The surface this nanobody covers is mostly helical, formed by a stretch near the target's N-terminus and a shorter one near its C-terminus, and it mixes hydrophobic and charged side chains. The target is a DUF465 domain-containing protein from Pseudomonadota. All structures and binding effects here are computed predictions, not experimental findings.

Target sequence: MRDKIDTECFREYAKLRELRINHRDLDDLIDRLSHDPLVDQLRIRRLKKRRLILKDMITRLESDIIPDLDA

Starting nanobody: QVQLQESGGGLVQPGGSLRLSCAASGSTSRILITGWYRQAPGKQRELVAAIARGRPPGYADSVKGRFTISRDNAKNTVYLQMNSLKPEDTAVYYCTAMLRGDKPEYWGQGTQVTVSS

Predicted structure:
Amino acid sequence: MRDKIDTECFREYAKLRELRINHRDLDDLIDRLSHDPLVDQLRIRRLKKRRLILKDMITRLESDIIPDLDA
Amino acid sequence: QVQLQESGGGLVQPGGSLRLSCAASGSTSRILITGWYRQAPGKQRELVAAIARGRPPGYADSVKGRFTISRDNAKNTVYLQMNSLKPEDTAVYYCTAMLRGDKPEYWGQGTQVTVSS
């Protein structure tokens, strides 16, 4: 059985950093494509959906690190 | 806004110890997780330790058992105790913080740690 004490914060830091970089890169891409009048609007819509999924993942991980606690 | 100020670096012999400090000021209640990165010459930065409030700390395999990260909440200060230092630990050590929300992580200026005979 593996002890989890030595990896939790390290993994969470690394994962949160990764997700934020990916979200920022996708946000920049959507911004650039939105200024191109020839771009496929279905492509932009699909990218925006992926951006929302990344944002949701980021929000959930932030809550896992320091939960809003009612107990 | 968060400001991070590192201290405690220096020159030490192999097998020696150093304690790095990272004092945080500003909107410190928004900090989710504080970490230490290091960057040796010619290498990419690597995360070596991280800590969040009320959670067990985490470490890279290369420093596990030798380094200990801890936090003094009253002083808003995070420490990295480095024991059994080796020449391969020579690097600039940076304190970092990730806050809630989609903001850039904050970085200190770095403190040099040199392990040499």
């Amino acid at each position: 059985m593996r002890d989890k004490i030595d990896t939790e914060c390290f993994r969470e830091y690394a994962k949160l950093r990764e997700l934020r970089i990916n979200h920022r890169d996708l946000d920049d891409l959507i911004d650039r494509l939105s200024h191109d009048p020839l771009v496929d609007q279905l492509r932009i819509r699909r990218l925006k959906k992926r951006r929302l999924i990344l944002k949701d993942m980021i929000t959930r991980l932030e809550s896992d690190i320091i939960p809003d606690l009612d107990a | 806004q968060v400001q991070l100020q590192e201290s405690g670096g220096g020159l030490v012999q192999p097998g020696g110890s150093l304690r790095l400090s990272c004092a945080a000021s500003g909107s410190t209640s928004r900090i989710l997780i504080t970490g230490w990165y290091r960057q040796a010459p010619g290498k990419q930065r690597e995360l070596v330790a991280a800590i969040a409030r009320g959670r067990p700390p985490g470490y890279a395999d290369s420093v596990k058992g030798r380094f200990t990260i801890s936090r003094d909440n009253a002083k808003n200060t995070v420490y990295l105790q480095m024991n059994s230092l080796k020449p391969e630990d020579t690097a600039v050590y940076y304190c970092t913080a990730m806050l809630r929300g989609d903001k850039p992580e904050y970085w200190g200026q770095g403190t040099q740690v040199t392990v040499s005979s």

Residues are numbered sequentially along each chain, not by an antibody scheme. At the start, binder I33, Y37, L47, A50 and M98 gather around target Y13, to which binder T96 makes a hydrogen bond. Binder R55 and E105 form salt bridges with target E12 and R17, respectively. Each design is built on and compared with the current lead, initially this starting nanobody.

The first substitution, G58→Y, replaces a CDR2 glycine that only grazes target D6, T7, C9 and F10. The variant is predicted to be less able to bind the target. It cannot be placed reliably, so its contacts are unknown, but there may be too little room for a side chain here.

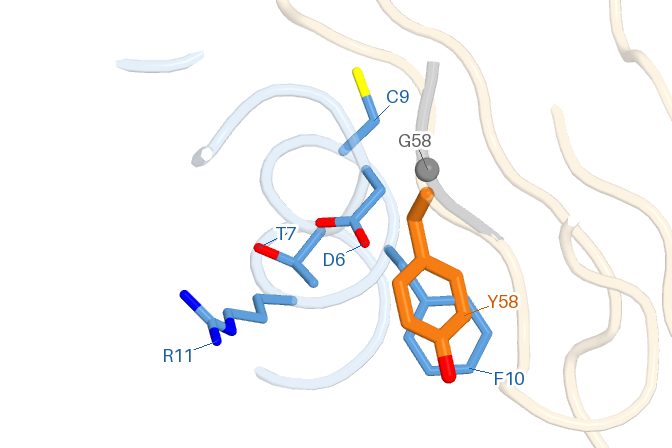
G58→Y laid onto the earlier design's pose near target D6, T7, C9, F10 and R11, with the old residue in gray, the new in orange and the target's residues in blue. In every panel, a dashed line is a polar contact in that particular model; the description keeps to bonds found in a majority of the models.

L32→E changes a CDR1 leucine that rests against target E62 and I66. Predicted binding goes down. No dependable pose emerges, though a plausible reason is that glutamate gives up hydrophobic contact while bringing a negative charge close to target E62.

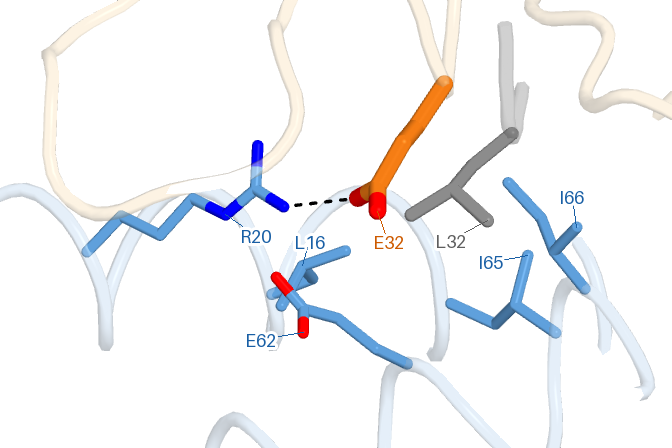
L32→E with target L16, R20, E62, I65 and I66.

The next design pairs L32→R with I33→W, replacing both that leucine and an isoleucine lying against target C9 and Y13. The computed outcome is a large loss of binding. Without a trustworthy pose, or either substitution tested alone, we cannot separate the effect of arginine's charge from that of tryptophan's bulk.

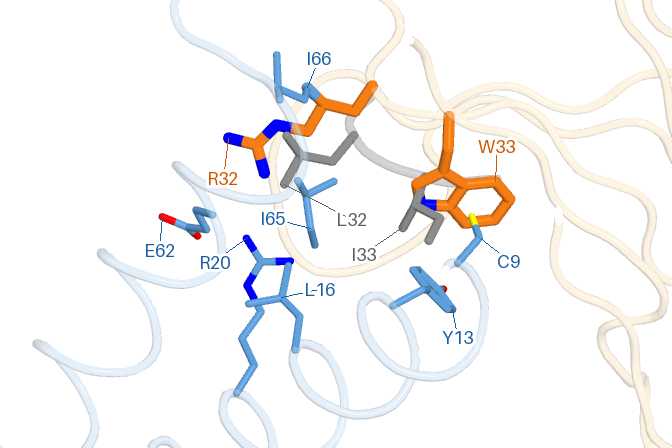
L32→R and I33→W with target C9, Y13, L16, R20, E62, I65 and I66.

G58→S puts a small polar side chain on the glycine that skirts target D6, T7, C9 and F10. It is expected to lower affinity, and the pose is again uncertain. Since serine and tyrosine both fare worse, this position may need glycine's minimal size or its unusual backbone freedom.

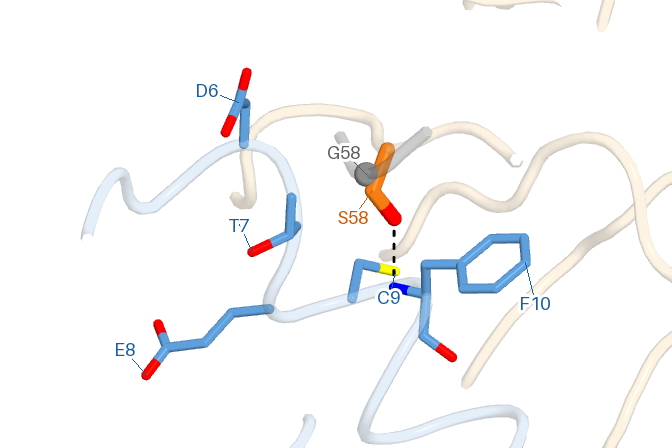
G58→S with target D6, T7, E8, C9 and F10.

In CDR3, M98→Q comes together with R100→G. The methionine lies against target Y13, L16 and R17, while the arginine only brushes target R20, E62 and I66. With both substitutions in place, the binder is predicted to fall far short of the current lead, and it has no reliable pose. A polar amide may suit the hydrophobic contact poorly, and glycine may loosen the loop, but neither effect is isolated.

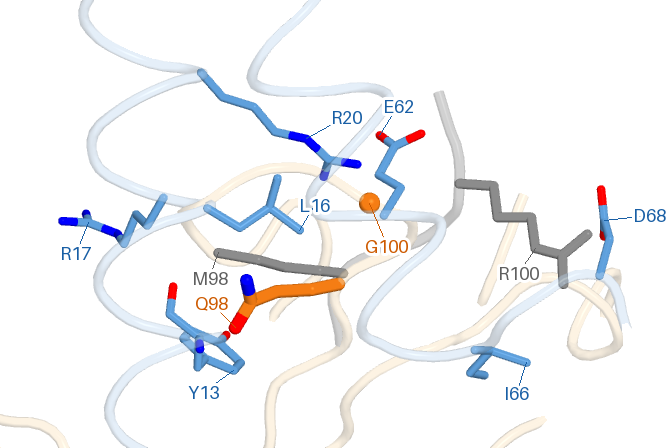
M98→Q and R100→G laid onto the earlier design's pose, with target Y13, L16, R17, R20, E62, I66 and D68.

Another pair, I33→L and P104→R, changes the isoleucine against target C9 and Y13 and a CDR3 proline in faint contact with target R24. Together they are a modelled improvement for binding, and this design becomes the current lead. Binder L33 keeps the isoleucine's contacts and adds target I65, whereas binder R104 merely grazes target R20. The backbone hydrogen bond to R20 moves from binder G101 to D102. Leucine may bridge the target's two stretches better, but removing proline may also help CDR3 settle, so the credit belongs to the pair.

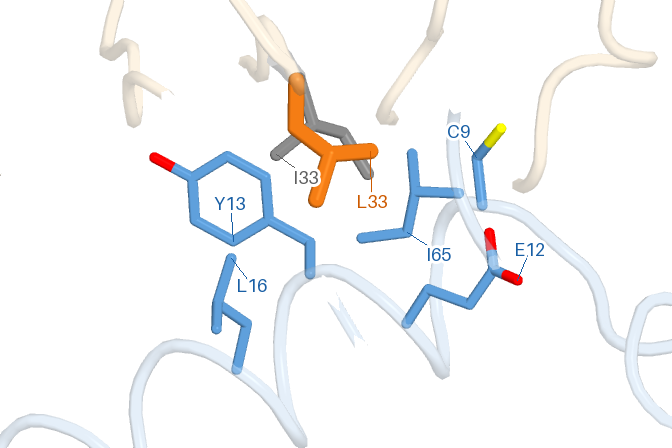
I33→L with target C9, E12, Y13, L16 and I65.

A50→V and E105→V are made together. In the current lead, the CDR2 alanine touches target C9 and Y13, and the CDR3 glutamate has a salt bridge to target R17 and a hydrogen bond to Y13. The variant is predicted to leave the nanobody less able to bind. Binder V50 adds target F10, while V105 still touches R17 but can make neither polar interaction. That loss is a likely cost, although crowding by V50 cannot be excluded.

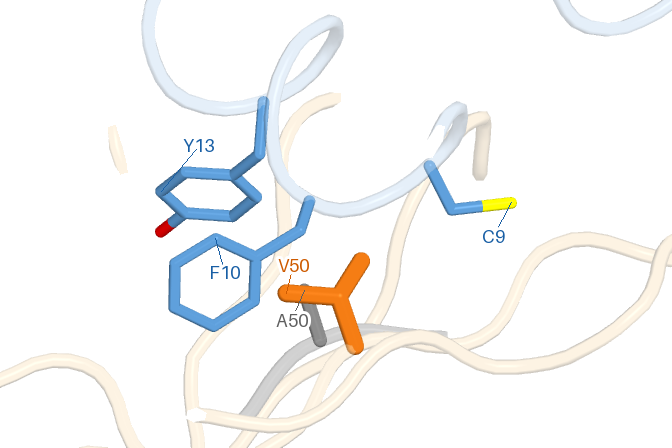
A50→V with target C9, F10 and Y13.

R55→H replaces the CDR2 arginine that pairs with target E12 and, in this lead, hydrogen-bonds to the target backbone at T7 and I65. Computed binding drops. Histidine touches target C9 and I65 and bonds to the backbone of D64 and I65, but the salt bridge is gone. A shorter, mostly neutral side chain probably cannot stand in for arginine's reach and charge.

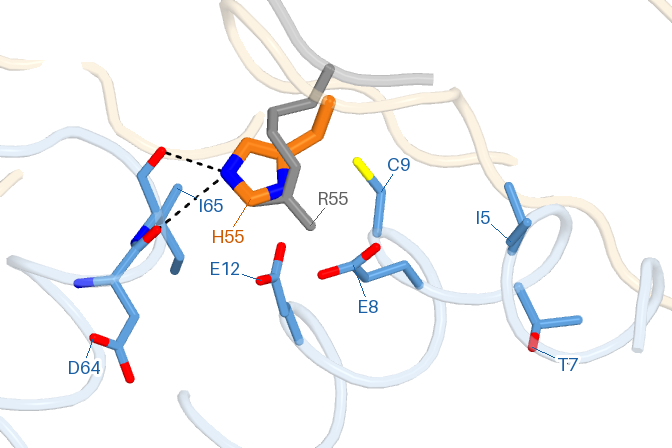
R55→H with target I5, T7, E8, C9, E12, D64 and I65.

L33→F enlarges the leucine nestled against target C9, Y13 and I65. The predicted outcome is a loss of binding. The ring keeps those neighbors and adds target E12 and L16, yet binder E105 loses its hydrogen bond to Y13 and its packing against R17. The extra bulk may disturb the arrangement around Y13, a reminder that touching more residues need not mean fitting better.

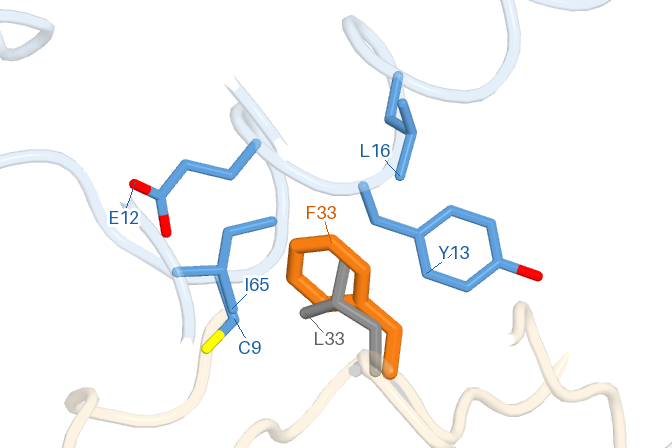
L33→F with target C9, E12, Y13, L16 and I65.

R53→M changes a CDR2 arginine that scarcely reaches target I66. It is expected to leave affinity about the same, and the current lead stays. Methionine makes equally slight contact, suggesting that this position contributes little. Elsewhere, binder R100 shifts from target L69 to D68 and binder L32 also lets go of L69, so contact with L69 appears dispensable.

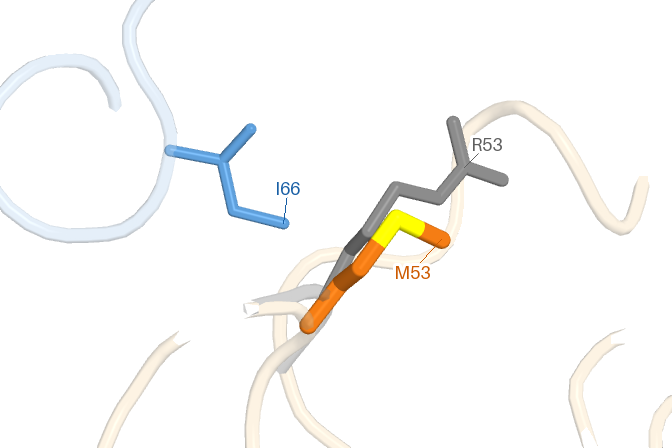
R53→M with target I66.

L32→I swaps in an isomer of the leucine that sits against target E62, I66 and L69 in the current lead. With it in place, the binder is predicted to underperform that lead. Isoleucine keeps E62 and I66 and trades L69 for I65, while binder E105 loses its hydrogen bond to target Y13. Hydrophobicity hardly changes, so shape probably matters: isoleucine branches closer to the backbone.

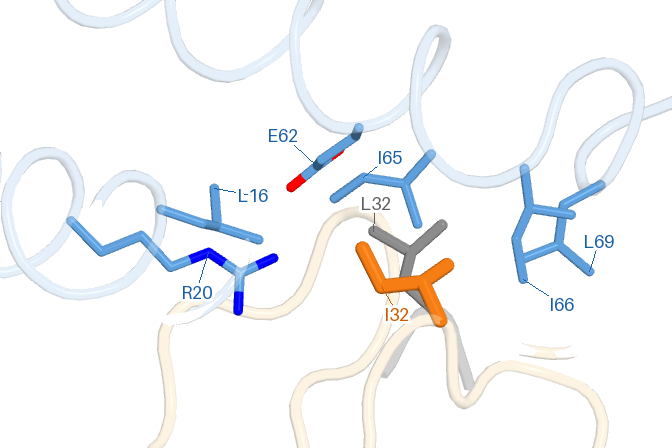
L32→I with target L16, R20, E62, I65, I66 and L69.

R55→Q returns to the arginine that engages target E12 and the backbone of T7 and I65. In the model, this is a setback for binding. Glutamine touches target C9 and keeps the bond to I65 but forms no salt bridge, and binder E105 again loses its bond to target Y13. As with histidine, hydrogen bonding seems insufficient without the positive charge.

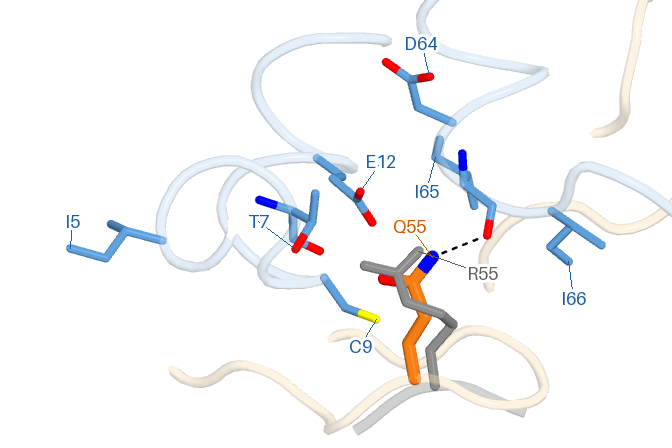
R55→Q with target I5, T7, C9, E12, D64, I65 and I66.

T34→N alters a CDR1 threonine in glancing contact with target Y13. The variant is predicted to be better able to bind, and it becomes the current lead, carrying I33→L and P104→R with it. Asparagine has just as little contact with Y13, but binder L32 now meets target I65 and binder E105 lies against Y13. The residue's own contacts do not explain the gain, which may come from a small shift in its neighbors.

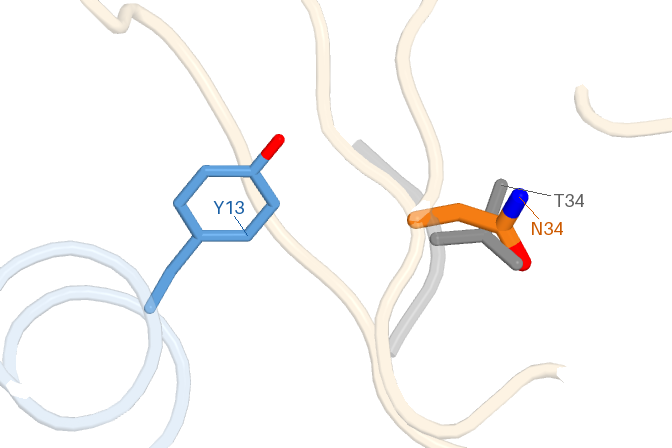
T34→N with target Y13.

M98→L replaces the methionine lying across target Y13, L16 and R17. Predicted binding goes up, and the substitution joins the current lead. Leucine keeps Y13 and L16 but gives up R17, and binder E105 loses its new packing against Y13. Leucine is less flexible than methionine and may fill this hydrophobic spot at a lower cost in lost motion. A need for a nonpolar residue would also fit the earlier design containing M98→Q.

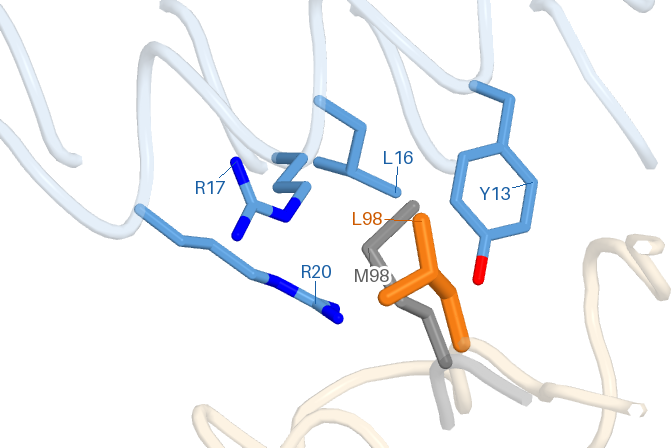
M98→L with target Y13, L16, R17 and R20.

R100→Y changes an arginine that by now leans on target E62 and hydrogen-bonds to the backbone of target I66. The computed outcome is weaker binding. Tyrosine touches E62 and L69 without making that bond. Binder R55 also loses contact with target C9, and binder E105 its bond to target Y13. Arginine probably suits this site because it can donate a hydrogen bond while holding a positive charge near E62.

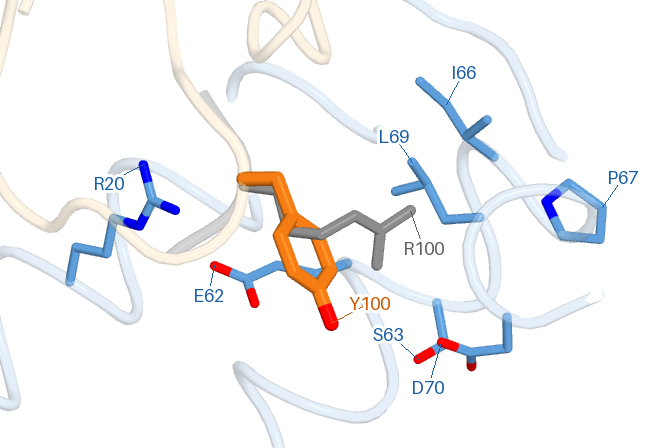
R100→Y with target R20, E62, S63, I66, P67, L69 and D70.

R55→F puts an aromatic ring in place of the arginine, which here touches target C9, pairs with E12 and bonds to the backbone of I65. It is expected to lower affinity sharply. Phenylalanine loses all of these and rests on target P67 instead. Binder E105 loses its bond to target Y13, and a new salt bridge from binder K103 to target D27 does not compensate. Histidine and glutamine at least keep a hydrogen bond to the target backbone, which may explain their milder losses.

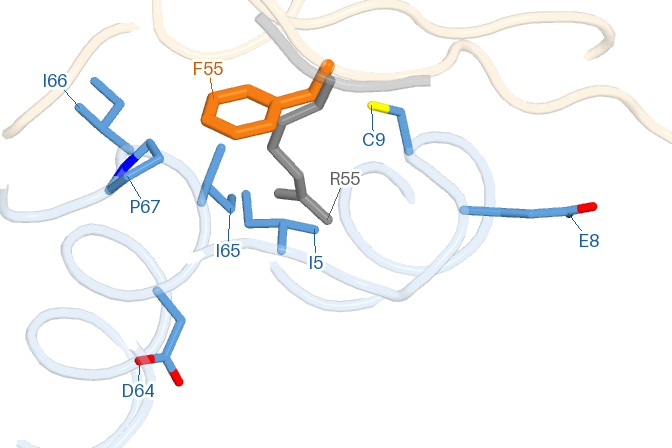
R55→F with target I5, E8, C9, D64, I65, I66 and P67.

The best design overall carries I33→L, T34→N, M98→L and P104→R. It is predicted to bind far better than the starting nanobody, with moderate confidence in the modelled interface.

Final sequence: QVQLQESGGGLVQPGGSLRLSCAASGSTSRILLNGWYRQAPGKQRELVAAIARGRPPGYADSVKGRFTISRDNAKNTVYLQMNSLKPEDTAVYYCTALLRGDKREYWGQGTQVTVSS

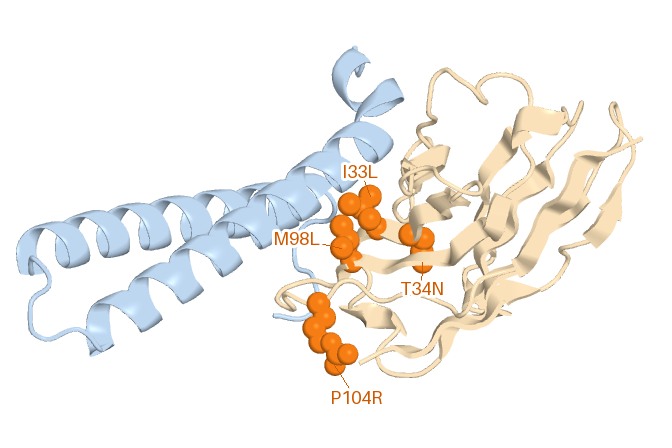
The whole final complex, with the target in pale blue, the binder in pale orange and the side chains that differ from the start as orange spheres.

The predictions favor a binder that surrounds target Y13 and its neighbors C9, F10 and L16 with closely fitting, largely hydrophobic side chains. Binder L33, Y37, L47, A50 and L98 do this, while T96 and E105 hydrogen-bond to Y13 and binder L32 covers target E62 and I66. Among the residues tried, leucine is favored at binder positions 32, 33 and 98, although the gain with L33 is shared with R104. Asparagine is favored at binder position 34, for reasons that remain unclear.

Around that core, the predictions favor complementary charges and hydrogen bonds: binder R55 for target E12 and the I65 backbone, binder R100 for target E62 and the I66 backbone, and probably binder E105 for target R17. The CDR3 backbone adds bonds to target R20, R24 and E62, while binder position 53 tolerates methionine. The changes to avoid in the binder are removing the charge at 55 or 100, adding a side chain at 58, placing an aromatic ring at 33, and introducing charge or branching near the backbone at 32.